# Side-chain swaps in a minibinder for a MerR-like protein

The target was the MerR-like DNA binding protein from Weissella soli.

Target sequence: MGYDQANIIKSAFNSDKFQFRIGEMAAMTGVSTRQLRYWESKGIVSSIERAGEQDARVYTFSTFVRVSSIKALLDEGYTLKAAVAKTNERVAMWSLIHNFVPHLINGIAEIDGKQMLDMGMLDATTHLYAYRNDAGQVLYHQVKEEA

Starting binder, the first template: MEEIIYLFYRLIFEIYGVPVSDELLREFARKMAKLAEEYFKADEEGQERVIKKMQKEFKKFYIEVQRELKQ

Predicted complex (target, then binder):
Amino acid sequence: MGYDQANIIKSAFNSDKFQFRIGEMAAMTGVSTRQLRYWESKGIVSSIERAGEQDARVYTFSTFVRVSSIKALLDEGYTLKAAVAKTNERVAMWSLIHNFVPHLINGIAEIDGKQMLDMGMLDATTHLYAYRNDAGQVLYHQVKEEA
Amino acid sequence: MEEIIYLFYRLIFEIYGVPVSDELLREFARKMAKLAEEYFKADEEGQERVIKKMQKEFKKFYIEVQRELKQ
Repeated sequence: MGYDQANIIKSAFNSDKFQFRIGEMAAMTGVSTRQLRYWESKGIVSSIERAGEQDARVYTFSTFVRVSSIKALLDEGYTLKAAVAKTNERVAMWSLIHNFVPHLINGIAEIDGKQMLDMGMLDATTHLYAYRNDAGQVLYHQVKEEA
Repeated sequence: MEEIIYLFYRLIFEIYGVPVSDELLREFARKMAKLAEEYFKADEEGQERVIKKMQKEFKKFYIEVQRELKQ
């Protein structure tokens, strides 16, 4: 039961499979294709080359987020060097959270007619669930398991 | 599904400092939840096509996010 829901939840992370061409990156981020090539030459961003097309360079979703962060910081008045450094700190924070958070959510369960997030085991005997009340607050529900 | 997608993207935008209205994010999450169900049911070739659909929806969504920031 929770196994199929875990697979569905995993599909929410398909953004890691997104690939954007340089024109799409420029249109979405407001960073010109000339700037993107410059940043790539400086090692600030990286592209990948799709199999079967030597000249069809694409950028991953993580690169898109990185470019967007740098652009926003430049617009706030940071230098490029400072914007890159601050973006690197954000990427490190995201990497920590990204590797941790999906392991916290095991699926979706229905308990007493209410849909809840299956958070897994709180301890050896307690299963933890999370839900939102009518006011939108996140609350927790514990179920004792007997060995 | 919709709630998990909403929270995932909300967290990303919070970390990277990109403000997104709740209305836009919930609408995007709803569309992505339907595509996620399609993805789960598809074979490998169908899954690649669904990823392209998801990417297209993300692009539309993010352009609207940028439009809101300029207002």

Every structure here was modeled, so each effect on binding is a prediction rather than a measurement.

## 1. I4Q and F58W

For the I4Q and F58W variant, predicted affinity fell sharply relative to the template. Binder I4, in helix 1, had touched target I9, I108 and L117, while binder F58, in helix 3, had nestled among target F18, F20, M28, F61 and F64. Both swaps altered hydrophobic contacts, but no reliable complex emerged, and their effects could not be separated here.

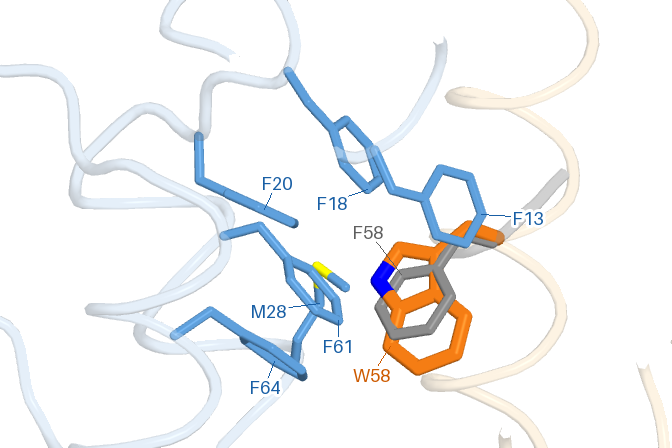
F58W, with the old side chain gray, the new one orange, and target residues including F18, F20, M28, F61 and F64 blue. Throughout, dashed lines are the polar contacts of just the one model drawn; the text counts only contacts that most of the models share.

## 2. Q55R and F58W

Binding was modeled for Q55R with F58W, which hurt it badly. Binder Q55, in helix 3, had lain against target F18, Q19 and F20 and hydrogen-bonded to the Q19 backbone. A longer, charged arginine may have fitted poorly there, though the binder's placement was too uncertain to tell.

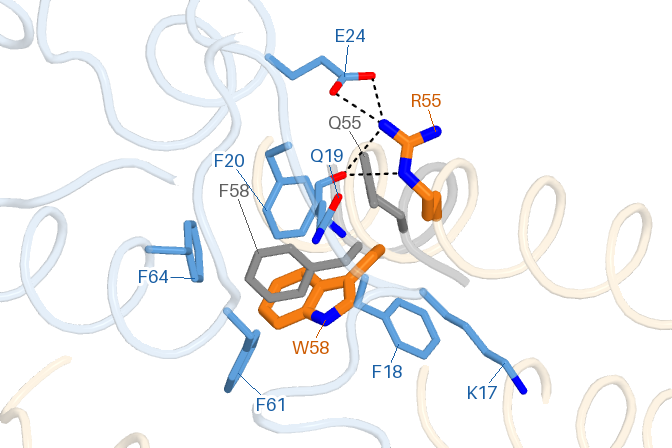
Q55R and F58W near target F18, Q19, F20, F61 and F64.

## 3. I15V

For predicted binding, I15V was about neutral, and the template stayed. This helix 1 residue kept target M93 and W94 but lost R90 and I97, suggesting that isoleucine's extra carbon contributed little.

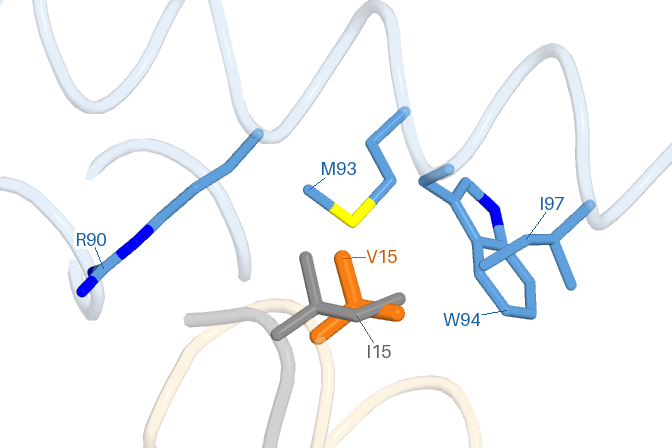
I15V beside target R90, M93, W94 and I97.

## 4. F58W

With F58W alone, the modeled interface was worse than the template's. Tryptophan kept the four aromatic target neighbors but lost M28. Elsewhere, binder Y9 lost target F61 and binder Q55 lost target Q19, although binder F40 and K59 gained target D4 and F20, respectively. The larger ring probably shifted the fit. Since this setback was milder than those of designs 1 and 2, I4Q and Q55R likely added harm there.

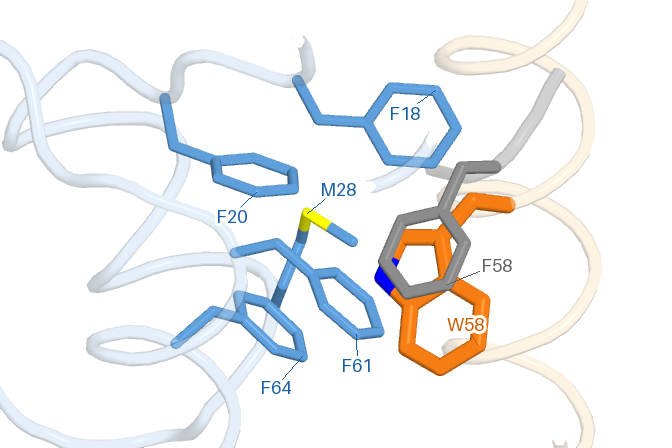
F58W among target F18, F20, M28, F61 and F64.

## 5. Y16W and Y39L

The Y16W and Y39L variant was predicted to bind worse. At binder position 16, in helix 1, tryptophan kept target V65, W94 and a backbone hydrogen bond to R90, but lost packing against S69, R90 and V91. In helix 2, leucine retained target S11 while giving up N14 and tyrosine's hydrogen bond to K17. Either swap could have been responsible.

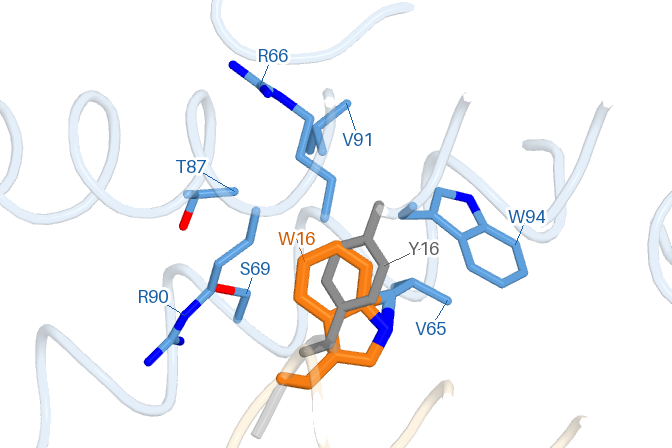
Y16W near target V65, S69, R90, V91 and W94.

## 6. Y16L and Y62R

With Y16L and Y62R, computed affinity dropped steeply, and the binder could not be placed reliably. Binder Y62, in helix 3, had rested on target M28 and F64. Arginine may have suited that greasy surface poorly, but the ring at position 16 was removed too, leaving the cause open.

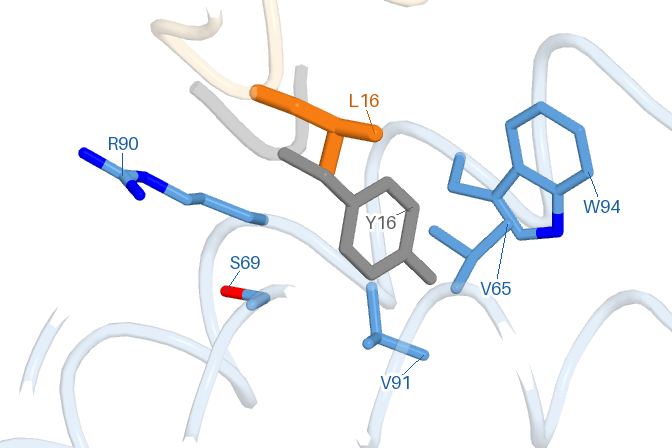
Y16L beside target V65, S69, R90, V91 and W94.

## 7. F58I

Modeling of F58I indicated that it greatly hurt binding. No dependable arrangement remained to inspect. Isoleucine is hydrophobic but shorter and branched, so the target's aromatic cluster probably needed the reach and flat shape of phenylalanine as well as its greasiness.

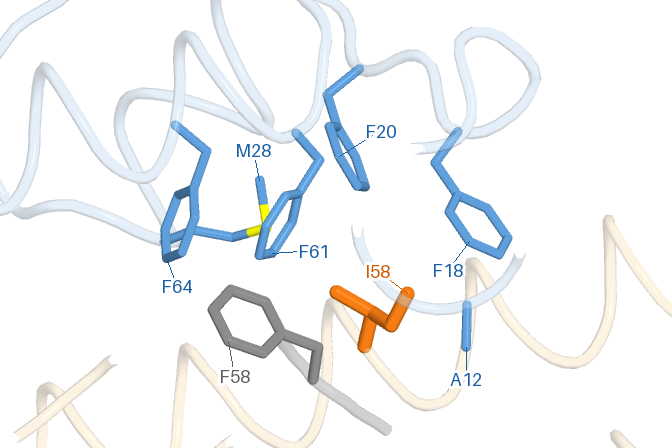
F58I among target F18, F20, M28, F61 and F64.

## 8. A36M and Q55R

For predicted binding, A36M with Q55R was detrimental. Binder A36, in helix 2, had only grazed target S11, and the new complex was too uncertain to show where methionine went. Both designs containing Q55R had now lost ground, consistent with a useful glutamine hydrogen bond, though neither tested that swap alone.

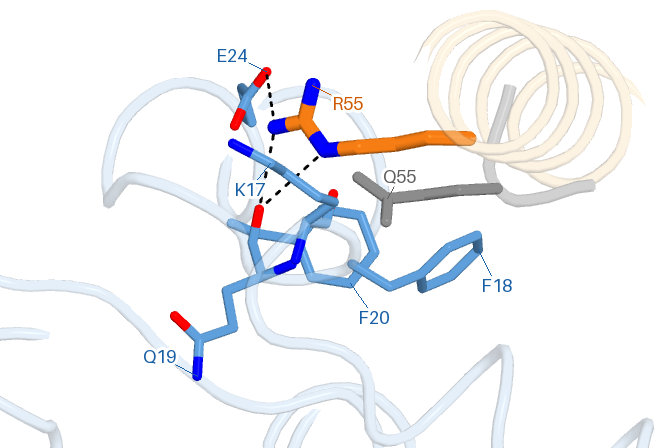
Q55R near target K17, F18, Q19, F20 and E24.

## 9. I4M

The computed interface for I4M was about as good as the template's, and the swap was not kept. Methionine exchanged target I9, I108 and L117 for F13. One hydrophobic contact apparently stood in for the others.

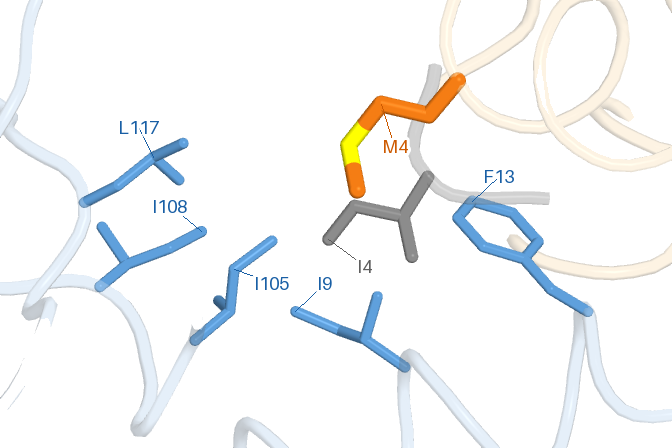
I4M with target I9, F13, I108 and L117.

## 10. I15K and F58Y

The I15K and F58Y variant was expected to bind far worse, and it yielded no trustworthy complex. Lysine put a charge where isoleucine had met target M93, W94, I97 and the positive R90. Tyrosine added a hydroxyl at the hydrophobic cluster. Burying either polar group could have been costly.

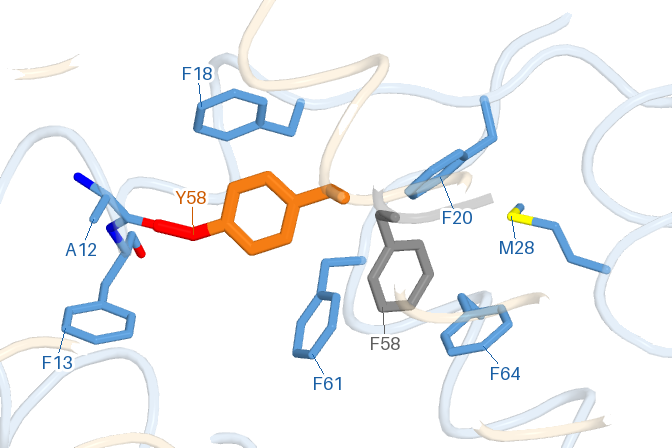
F58Y among target F18, F20, M28, F61 and F64.

## 11. Y16I

For the Y16I variant, predicted affinity rose, and it became the template. Isoleucine kept target S69 and the backbone hydrogen bond to R90, while shedding packing against V65, R90, V91 and W94. These losses did not explain the gain; perhaps a compact hydrophobic residue sat more comfortably there.

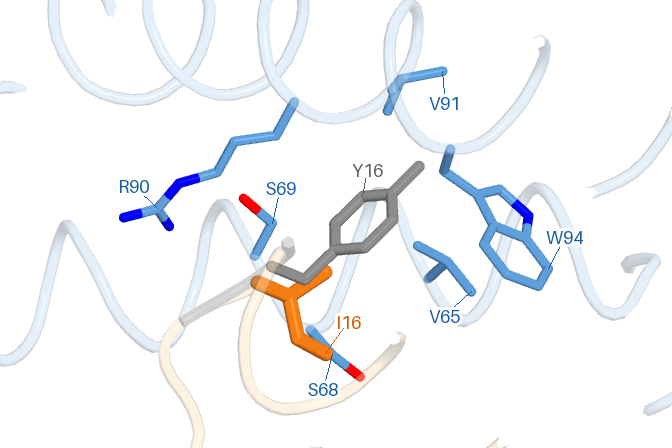
Y16I beside target V65, S69, R90, V91 and W94.

## 12. L11Y and Y62M

Binding was modeled for L11Y with Y62M, which helped it, and both joined I16 in the template. Binder L11, in helix 1, had only brushed target I97, whereas tyrosine settled against it. Binder M62 kept target M28 and F64 but lost tyrosine's hydrogen bond to S68.

Nearby, binder Q66 gained packing against target M28 and T29 and a hydrogen bond to the M28 backbone. Helix 3 may have seated better, though neither swap could be credited alone.

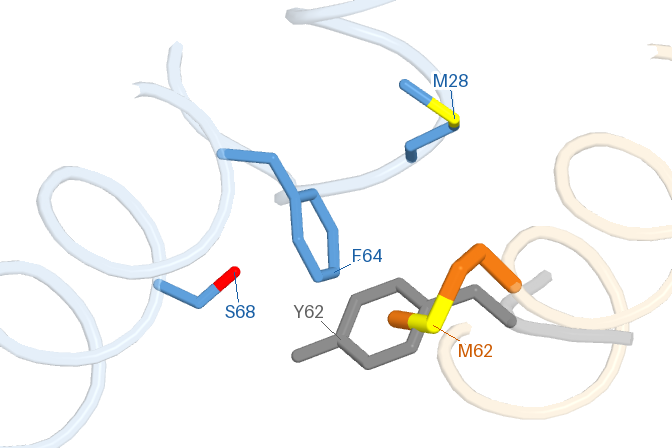
Y62M near target M28, F64 and S68.

## 13. F8I

For computed binding, F8I was roughly neutral, so the template kept F8. This helix 1 position held on to target F13 and lost H98, suggesting that the histidine contact was dispensable.

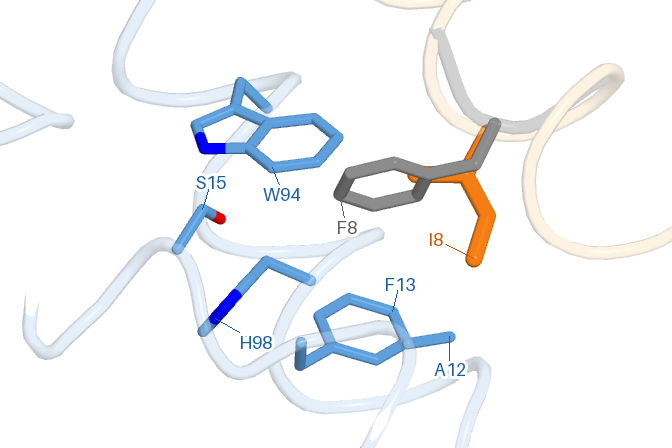
F8I with target F13, W94 and H98.

## 14. Q66V

The predicted interface for Q66V was far worse than the template's. Valine's short, nonpolar side chain could not replace glutamine's hydrogen bond to the backbone of target M28. That bond plausibly anchored the end of helix 3, although no reliable complex was available to confirm it.

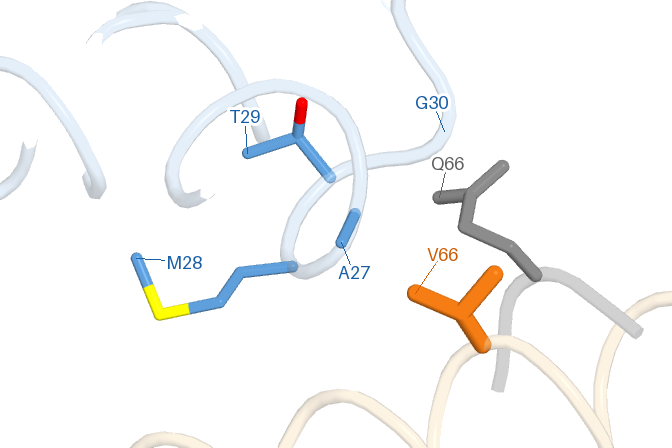
Q66V beside target A27, M28, T29 and G30.

## 15. I12L and K59I

The I12L and K59I variant was predicted to bind better, and both swaps entered the template. Binder L12, in helix 1, kept target F61 and W94 and added V65. In helix 3, binder I59 gave up lysine's salt bridge to target E24 but still touched E24 and M28, and gained F20. Binder I63 also reached target A27. Together, the broader hydrophobic packing seemingly outweighed the lost charge pair.

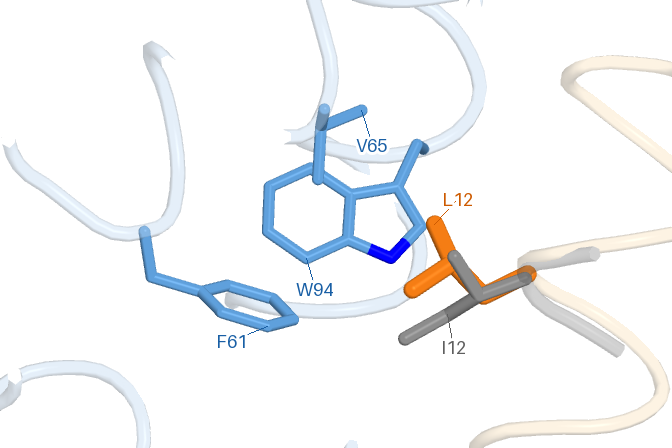
I12L with target F61, V65 and W94.

## 16. I16E and F58M

With I16E and F58M, predicted affinity fell far below the template's. Binder E16 only skimmed target S69 and its surroundings and lost the backbone hydrogen bond to target R90. Binder M58 retained only F18 from the target's cluster, and binder Q55 lost target F20. Loosening at either site could have driven the decline.

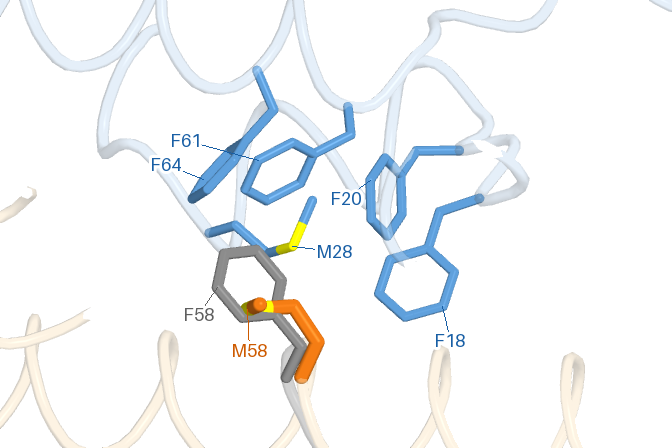
F58M among target F18, F20, M28, F61 and F64.

## 17. I16Q

Binding was computed for I16Q, which hurt it severely. Glutamine touched target V65 but lost S69 and the backbone hydrogen bond to R90. Glutamate had also lost that bond, suggesting that these flexible, polar side chains failed to hold the end of helix 1 in place.

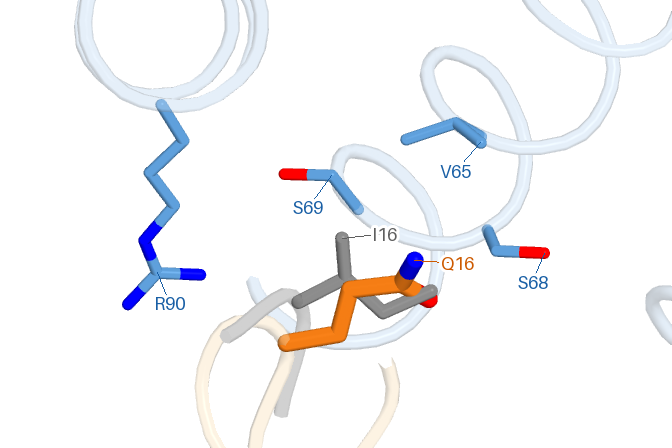
I16Q near target V65, S68, S69 and R90.

## 18. F40R and F58N

For predicted binding, F40R with F58N was detrimental, and the template stood. Binder R40, in helix 2, kept target I8 but lost N7, while binder N58 reached only target F18. Small, polar asparagine probably left the cluster underfilled, although F40R may have shared the blame.

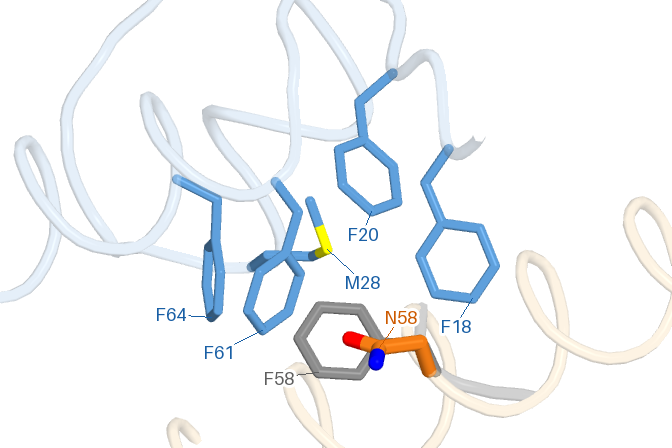
F58N among target F18, F20, M28, F61 and F64.

## The resulting binder

Design 15 ranked highest, with predicted binding far better than that of the start. It carried L11Y, I12L, Y16I, K59I and Y62M.

Final sequence: MEEIIYLFYRYLFEIIGVPVSDELLREFARKMAKLAEEYFKADEEGQERVIKKMQKEFIKFMIEVQRELKQ

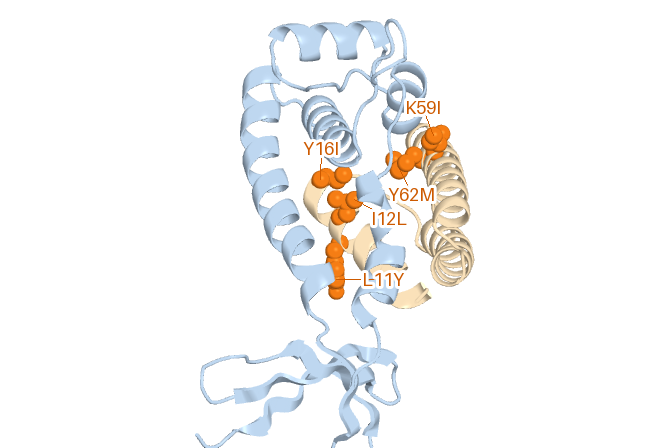
The final complex, with the target pale blue, the binder pale orange, and side chains that differ from the start as orange spheres.

## What this target wants

On binder helix 3, the predictions favored phenylalanine at 58, facing target F18, F20, M28, F61 and F64. Every design replacing it fared worse, although only tryptophan and isoleucine were tested alone. Around it, they favored hydrophobic I59 and M62, each introduced with a second swap, and glutamines at 55 and 66 that hydrogen-bonded to the target backbone. The evidence was more direct for Q66.

On binder helix 1, they favored compact, hydrophobic isoleucine at 16, and leucine at 12 against target F61, V65 and W94. The separate contributions of binder L12 and Y11 remained unresolved, while positions 4, 8 and 15 each tolerated another hydrophobic residue. On helix 2, aromatic Y39 and F40 stayed, though each was tested only in a paired swap.

Overall, the predictions argued against reshaping binder F58, removing the glutamines' hydrogen bonds, or placing polar or charged side chains at hydrophobic positions, most clearly at 16.